User: An arginine on a strand of this bacterial STAS domain-containing protein faces both an aspartate and another arginine on my nanobody. How do mutations around this site fare?

The target is MGYPYVLRAGGPLQVSTVHPAQRVIRAPAVLGLPTREEFRHAANELMDEMAEGNGQLVVDLSETREVDSSGLNVLVMIHRHASDRRQAVVLRGVGPQLEYLLVLTKLDDLFAFEPGVPTPPRG

The starting nanobody is QVQLVESGGGLVQVGGSLRLSCVVSGSVPVHSSVGWYRQAPGKRREMVADIDVDGDQNYAGSVKGRFTISRDNAKKTSYLQMNNVKPEDTGVYYCRLILFMSYWGQGTQVTVSS

The predicted pose of the binder on its target:
Amino acid sequence: MGYPYVLRAGGPLQVSTVHPAQRVIRAPAVLGLPTREEFRHAANELMDEMAEGNGQLVVDLSETREVDSSGLNVLVMIHRHASDRRQAVVLRGVGPQLEYLLVLTKLDDLFAFEPGVPTPPRG
Amino acid sequence: QVQLVESGGGLVQVGGSLRLSCVVSGSVPVHSSVGWYRQAPGKRREMVADIDVDGDQNYAGSVKGRFTISRDNAKKTSYLQMNNVKPEDTGVYYCRLILFMSYWGQGTQVTVSS
């Protein structure tokens, strides 16, 4: 994993590998115990592929119908991992019920939000 | 059971071209991110190219302008067109499918020779 930088006076000028500044992962229809660990692992892998101090992970919840307490905990753990890397987490397509739960639990402060993307046409 | 099968690897001369294919078998929704990664001996696996769930293509700087990723959703296949290959492109190439979890192929060897 590389991060482009320029050393200030007295050091060598380094050209580093450019990595994506954004990765997108789609959450399952039900984010809870059956899916949470594999989802968390895949999300963490995507964050690890972006440079520290840069990048954002978009968690696409547009087709997620249900998030239980373990699913909320996974979102917190994803935020914690991103925070440790100085990256951001954006929740996309959060429905009204999940939005209410995030506000009620005060978890909405951990994330940025964006509107959902329409389901792509079947090809 | 989801399986990814790469093909198209092999020996290619410096400056030459090679096309890798990855076929997804099994019951998988079409809304997936697909990608190609590579691992040279003694190095970490690195992203080469992907197509995210929004359909945007992303490339590593080292391959930009030389490699092209594409997909055919009807065939459940992704492709990596490798043009103007260099010795540093040598390695095992893996396809990856990302839904809410990652699926990986077993890899195909690409060896660039002079």

Advisor: Every structure and outcome here is computed, not measured. With each chain numbered sequentially, that target arginine is Arg23, which pairs with binder Asp50 and lies near binder Arg96. Each round changes the parent, meaning the best nanobody so far.

User: Suppose I mutate phenylalanine 100 to leucine and serine 102 to asparagine, both in CDR3. What happens to binding?

Advisor: It is predicted to weaken. In the parent, Phe100 rests on target Pro28 and Thr35, and Ser102 hydrogen-bonds to target Glu45. The variant cannot be placed reliably, and either mutation could be responsible.

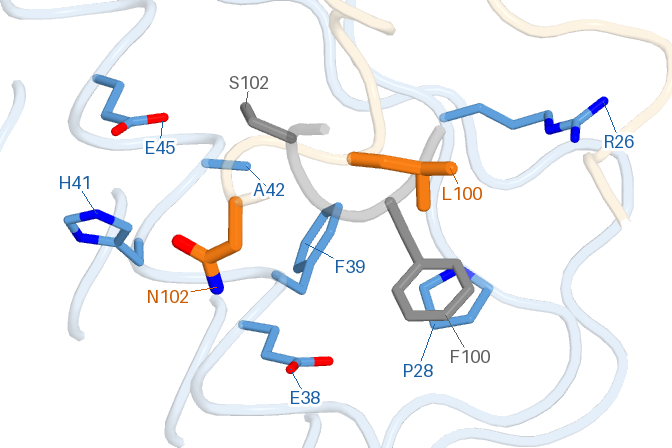
Phenylalanine 100 to leucine and serine 102 to asparagine are overlaid on the parent's pose, with old side chains gray, new ones orange and target residues, including Pro28 and Glu45, blue. Dashes in these pictures mark polar contacts in a single prediction; the text goes by what most predictions agree on, which may be fewer bonds.

User: Is arginine 96 to isoleucine, in CDR3, worth synthesizing for tighter binding?

Advisor: No, it is expected to bind worse. Arg96 forms salt bridges with target Glu45 and Glu49. The variant's pose is uncertain, but losing those pairings probably outweighs relieving any repulsion from target Arg23.

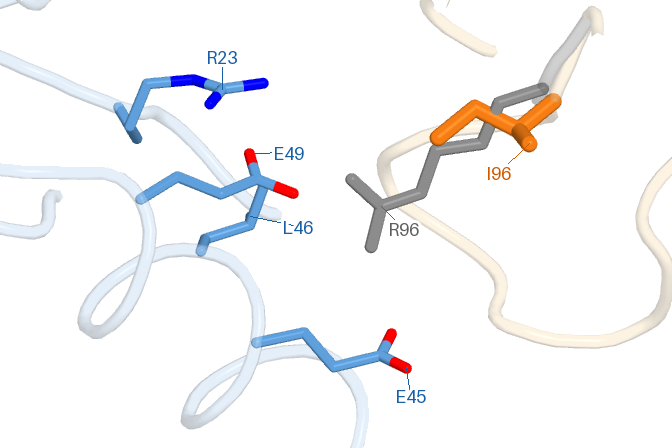
Arginine 96 to isoleucine is overlaid on the parent's pose near target Arg23, Glu45 and Glu49.

User: Would proline 29 to leucine, in CDR1, outcompete the parent?

Advisor: No, it is predicted to lose. Pro29 only grazes target Arg26, and the variant has no dependable pose, so the contacts offer little explanation.

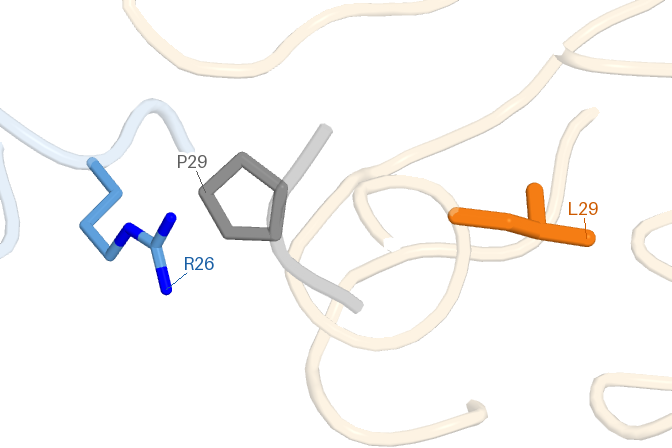
Proline 29 to leucine is overlaid on the parent's pose near target Arg26.

User: Suppose CDR3 takes isoleucine 98 to phenylalanine and leucine 99 to tyrosine?

Advisor: Predicted binding weakens. Ile98 lies against target Ile25, while Leu99 brushes target Ile25 and Arg26. The added rings may crowd this strand, though no trustworthy pose emerges to show it.

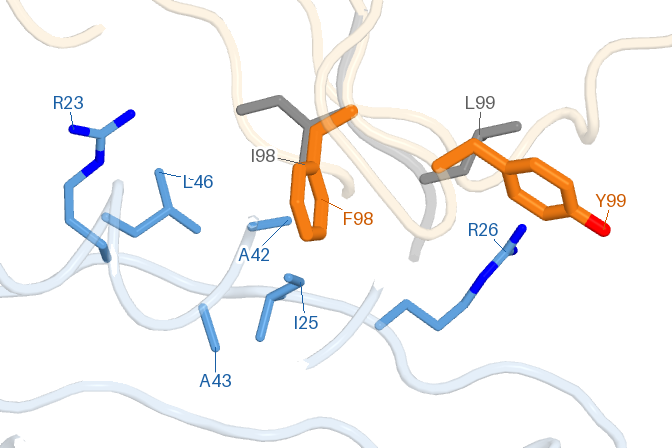
Isoleucine 98 to phenylalanine and leucine 99 to tyrosine are overlaid on the parent's pose near target Ile25, Arg26 and Leu46.

User: Is it worth making histidine 31 to leucine in CDR1 with phenylalanine 100 to tyrosine?

Advisor: Yes, predicted binding improves, and this becomes the parent. Tyr100 keeps target Pro28 and Thr35 and also reaches Ala27 and Phe39, a largely nonpolar patch suited to a ring. Leu31 gives up the histidine's contact with target Arg26, and binder Tyr37 loses its hydrogen bond to target Arg23. The broader packing may compensate, but neither mutation can be credited alone.

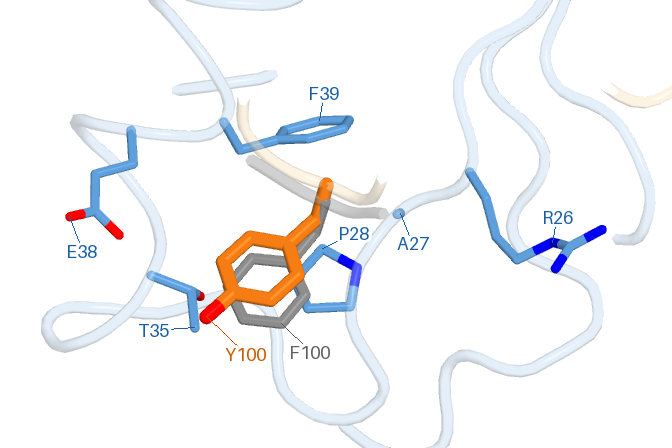
Phenylalanine 100 to tyrosine is shown with target Ala27, Pro28, Thr35 and Phe39.

User: Would proline 29 to serine beat this parent?

Advisor: Plausibly not; the predictions are evenly matched, so the parent stays. Neither residue makes lasting contact with the target here.

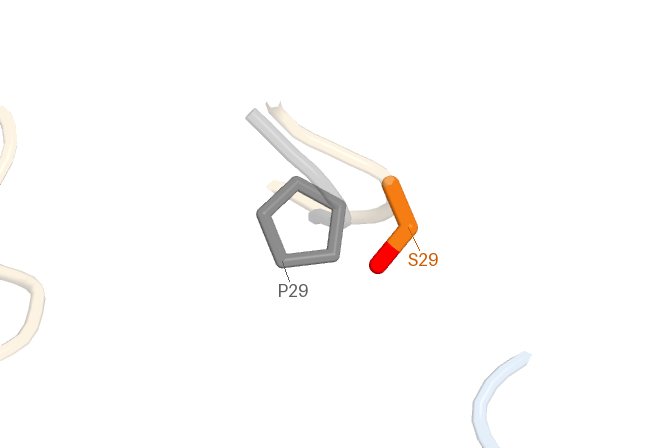
Proline 29 to serine is shown with no target residue close enough to draw.

User: What happens with isoleucine 98 to leucine?

Advisor: Predicted binding improves greatly, making this the parent. Ile98 touches target Ile25 and Leu46, whereas Leu98 rests on Leu46. No contact is gained, so the reason is unclear; moving the branch away from the backbone may fit this hydrophobic spot better.

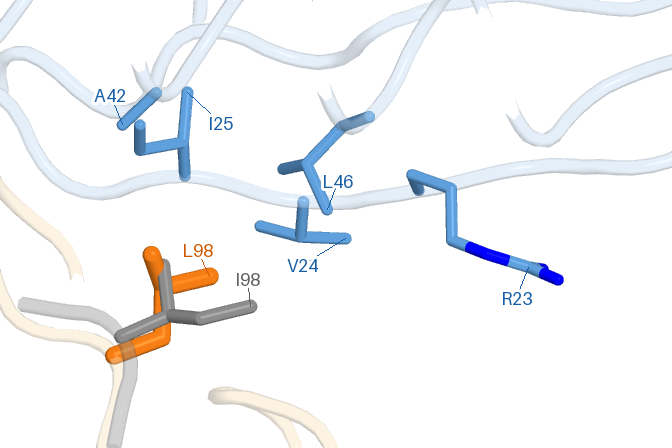
Isoleucine 98 to leucine is shown with target Ile25 and Leu46.

User: Should I synthesize arginine 96 to lysine with tyrosine 100 to proline?

Advisor: No, it is expected to bind far worse. The parent's Arg96 pairs with target Glu49, and Tyr100 covers target Pro28, Thr35 and Phe39. Lysine keeps the charge with less reach, while proline removes the aromatic ring and constrains the backbone. With no reliable pose, either could be the cause.

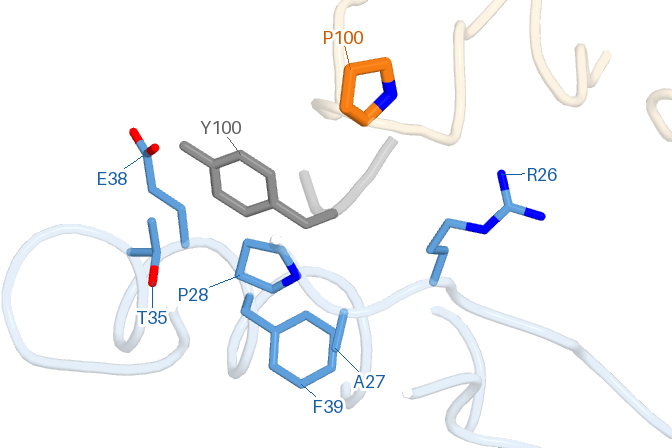
Tyrosine 100 to proline is overlaid on the parent's pose near target Pro28, Thr35 and Phe39.

User: Could valine 53 to serine, in CDR2, outcompete the parent?

Advisor: No, it loses in the predictions. Val53 sits against target Val24, whereas serine merely skims target Val24, Arg26 and Pro120. A small polar group probably covers that nonpolar surface less well.

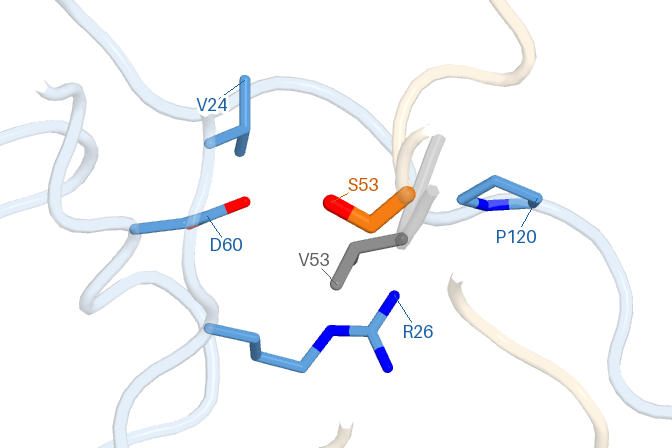
Valine 53 to serine is shown with target Val24, Arg26 and Pro120.

User: Suppose I combine valine 30 to isoleucine, in CDR1, with tyrosine 100 to threonine?

Advisor: Predicted binding falls sharply. Val30 leans on target Arg122, which Ile30 hardly reaches. Thr100 keeps target Pro28 but loses Thr35 and Phe39, probably being too short to span the patch. Both losses may contribute.

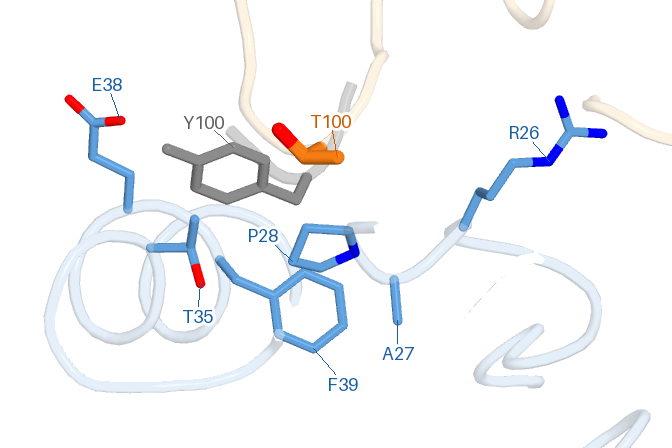
Tyrosine 100 to threonine is shown with target Pro28, Thr35 and Phe39.

User: Is valine 30 to leucine worth making with methionine 101 to phenylalanine in CDR3?

Advisor: No, expected binding is much weaker. Leu30 loses target Arg122, while Phe101 lies against target Glu38 as methionine does. Binder Tyr100 leaves target Thr35 and Phe39 and picks up Arg26, so the stiffer neighbor may displace it, though that mutation is not isolated.

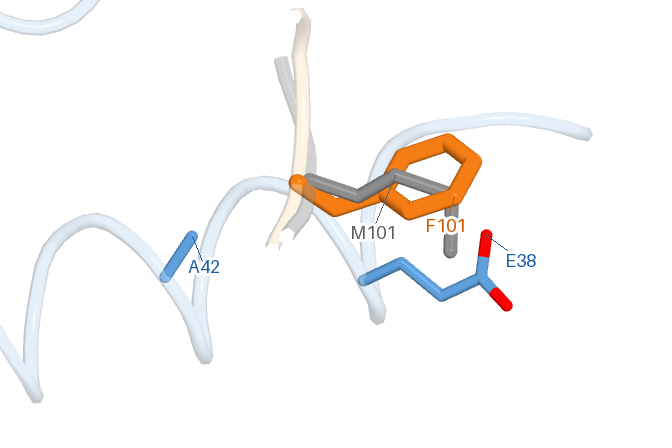
Methionine 101 to phenylalanine is shown with target Glu38 and Ala42.

User: Would leucine 98 to alanine with tyrosine 100 to phenylalanine win against the parent?

Advisor: No, it is predicted to lose badly. Alanine is probably too small to replace Leu98 against target Leu46, and phenylalanine removes the hydroxyl from the ring beside target Pro28, Thr35 and Phe39. The pose is too uncertain to separate their effects.

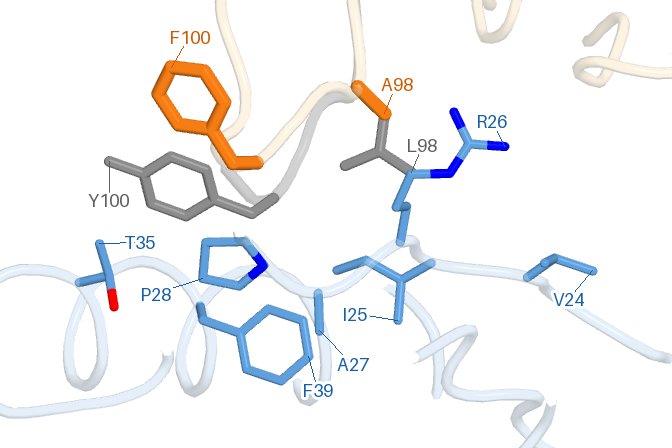
Leucine 98 to alanine and tyrosine 100 to phenylalanine are overlaid on the parent's pose near target Ile25, Pro28 and Phe39.

User: Suppose leucine 31 to methionine is introduced?

Advisor: Predicted binding hardly changes, and the parent stays. Neither side chain engages the target consistently, which may explain the tolerance.

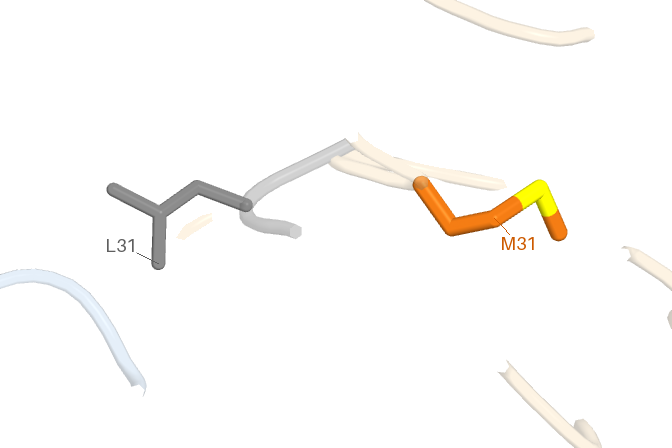
Leucine 31 to methionine is shown with the parent overlaid on the variant's pose and no target residue close enough to draw.

User: Is tyrosine 100 to phenylalanine with serine 102 to aspartate worth synthesizing?

Advisor: No, it is expected to bind far worse. Phenylalanine retains a ring for the patch around target Pro28, but aspartate puts a negative charge where Ser102 hydrogen-bonds to target Glu45. Repulsion is plausible, although the variant has no convincing pose and the mutations come together.

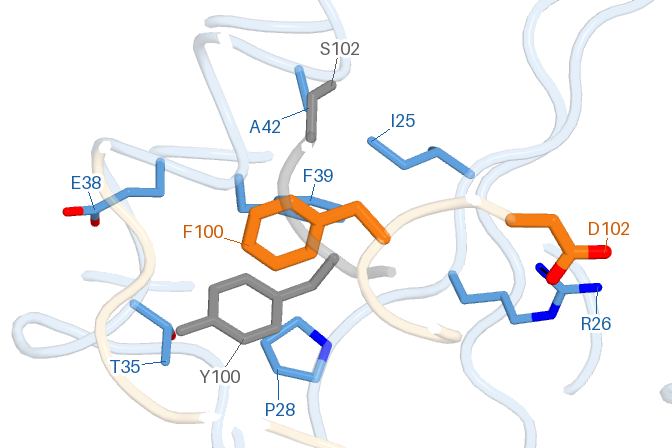
Tyrosine 100 to phenylalanine and serine 102 to aspartate are shown with target Pro28, Thr35, Glu38 and Phe39.

User: Would aspartate 54 to glutamate, in CDR2, outcompete the parent?

Advisor: No, it is predicted to fall far behind. Both acids form a salt bridge with target Arg92, so the contacts do not explain the drop. The extra methylene may strain the pairing.

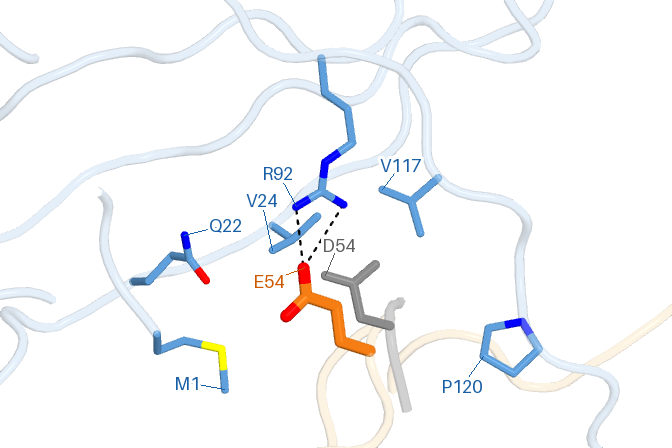
Aspartate 54 to glutamate is shown with target Gln22, Val24 and Arg92.

User: What does leucine 99 to threonine do?

Advisor: It improves predicted binding and becomes the parent. Both residues only graze target Ile25 and Arg26, leaving the gain unexplained by contacts. A smaller, more polar side chain may suit this peripheral loop position.

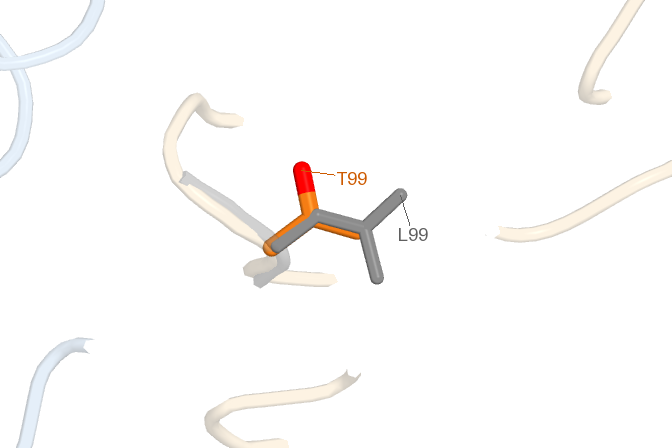
Leucine 99 to threonine is shown with no target residue close enough to draw.

User: Is it worth making serine 32 to aspartate, in CDR1, with tyrosine 100 to phenylalanine?

Advisor: Probably not; predicted binding is about the same, so the parent stays. Ser32 touches target Ile25 and hydrogen-bonds to the backbone of target Arg26. Asp32 trades these for a salt bridge with Arg26, and binder Val30 gains contact with target Arg122. Phe100 keeps target Ala27, Pro28, Thr35 and Phe39, suggesting that the ring matters more than the hydroxyl.

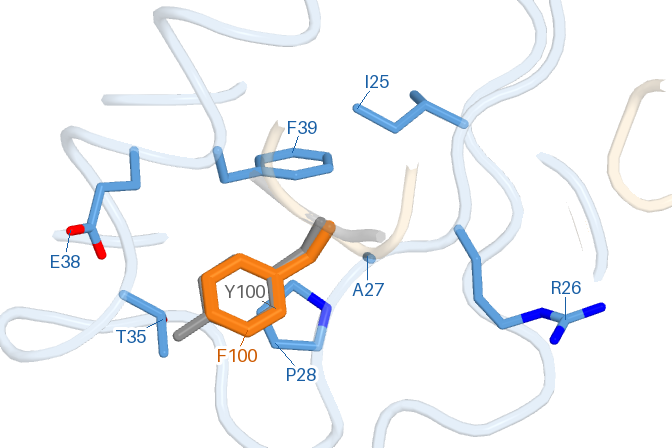
Tyrosine 100 to phenylalanine is shown with target Ala27, Pro28, Thr35 and Phe39.

User: Would valine 53 to isoleucine with tyrosine 100 to methionine beat the parent?

Advisor: No, it is predicted to lose heavily. Val53 only brushes target Arg26 in this parent, while Ile53 settles against target Val24 and Asp60. Met100 keeps target Pro28 but loses Ala27, Thr35 and Phe39. A flexible chain seems a poor substitute for the ring, though isoleucine may contribute too.

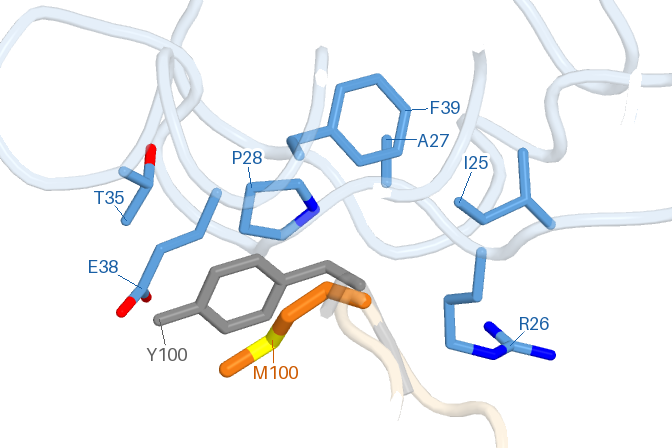
Tyrosine 100 to methionine is shown with target Ala27, Pro28, Thr35 and Phe39.

User: Which design is best overall?

Advisor: The one carrying histidine 31 to leucine, isoleucine 98 to leucine, leucine 99 to threonine and phenylalanine 100 to tyrosine. It is predicted to bind far better than the start, with a confidently modelled interface.

Its sequence is QVQLVESGGGLVQVGGSLRLSCVVSGSVPVLSSVGWYRQAPGKRREMVADIDVDGDQNYAGSVKGRFTISRDNAKKTSYLQMNNVKPEDTGVYYCRLLTYMSYWGQGTQVTVSS

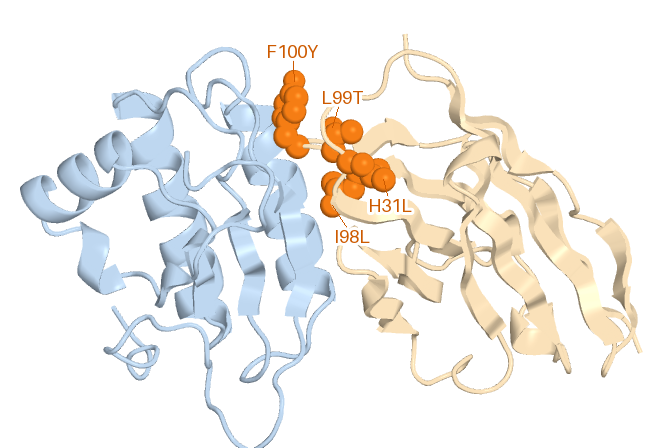
The final complex shows the target in pale blue, the binder in pale orange and the side chains that differ from the start as orange spheres.

User: What does this target want from a binder?

Advisor: The predictions favor a hydrophobic CDR3 center: binder Leu98 against target Ile25 and Leu46, an aromatic ring at 100 across target Ala27, Pro28, Thr35 and Phe39, and Met101 along target Glu38. Beside them, threonine does better than leucine at 99.

Around that center, the favored design pairs binder Arg96 with target Glu49, binder Asp54 with target Arg92, and binder Asp50 with target Arg23. Binder Ser32, Tyr37 and Ser102 hydrogen-bond to the target's Arg26 backbone, Glu49 and Glu45, respectively.

The predictions disfavor isoleucine at binder position 96, serine at 53 and even glutamate at 54. On less certain evidence from paired mutations, they also argue against a nonaromatic residue at 100, alanine or phenylalanine at 98, a ring at 101, larger side chains at 30 and an acid at 102.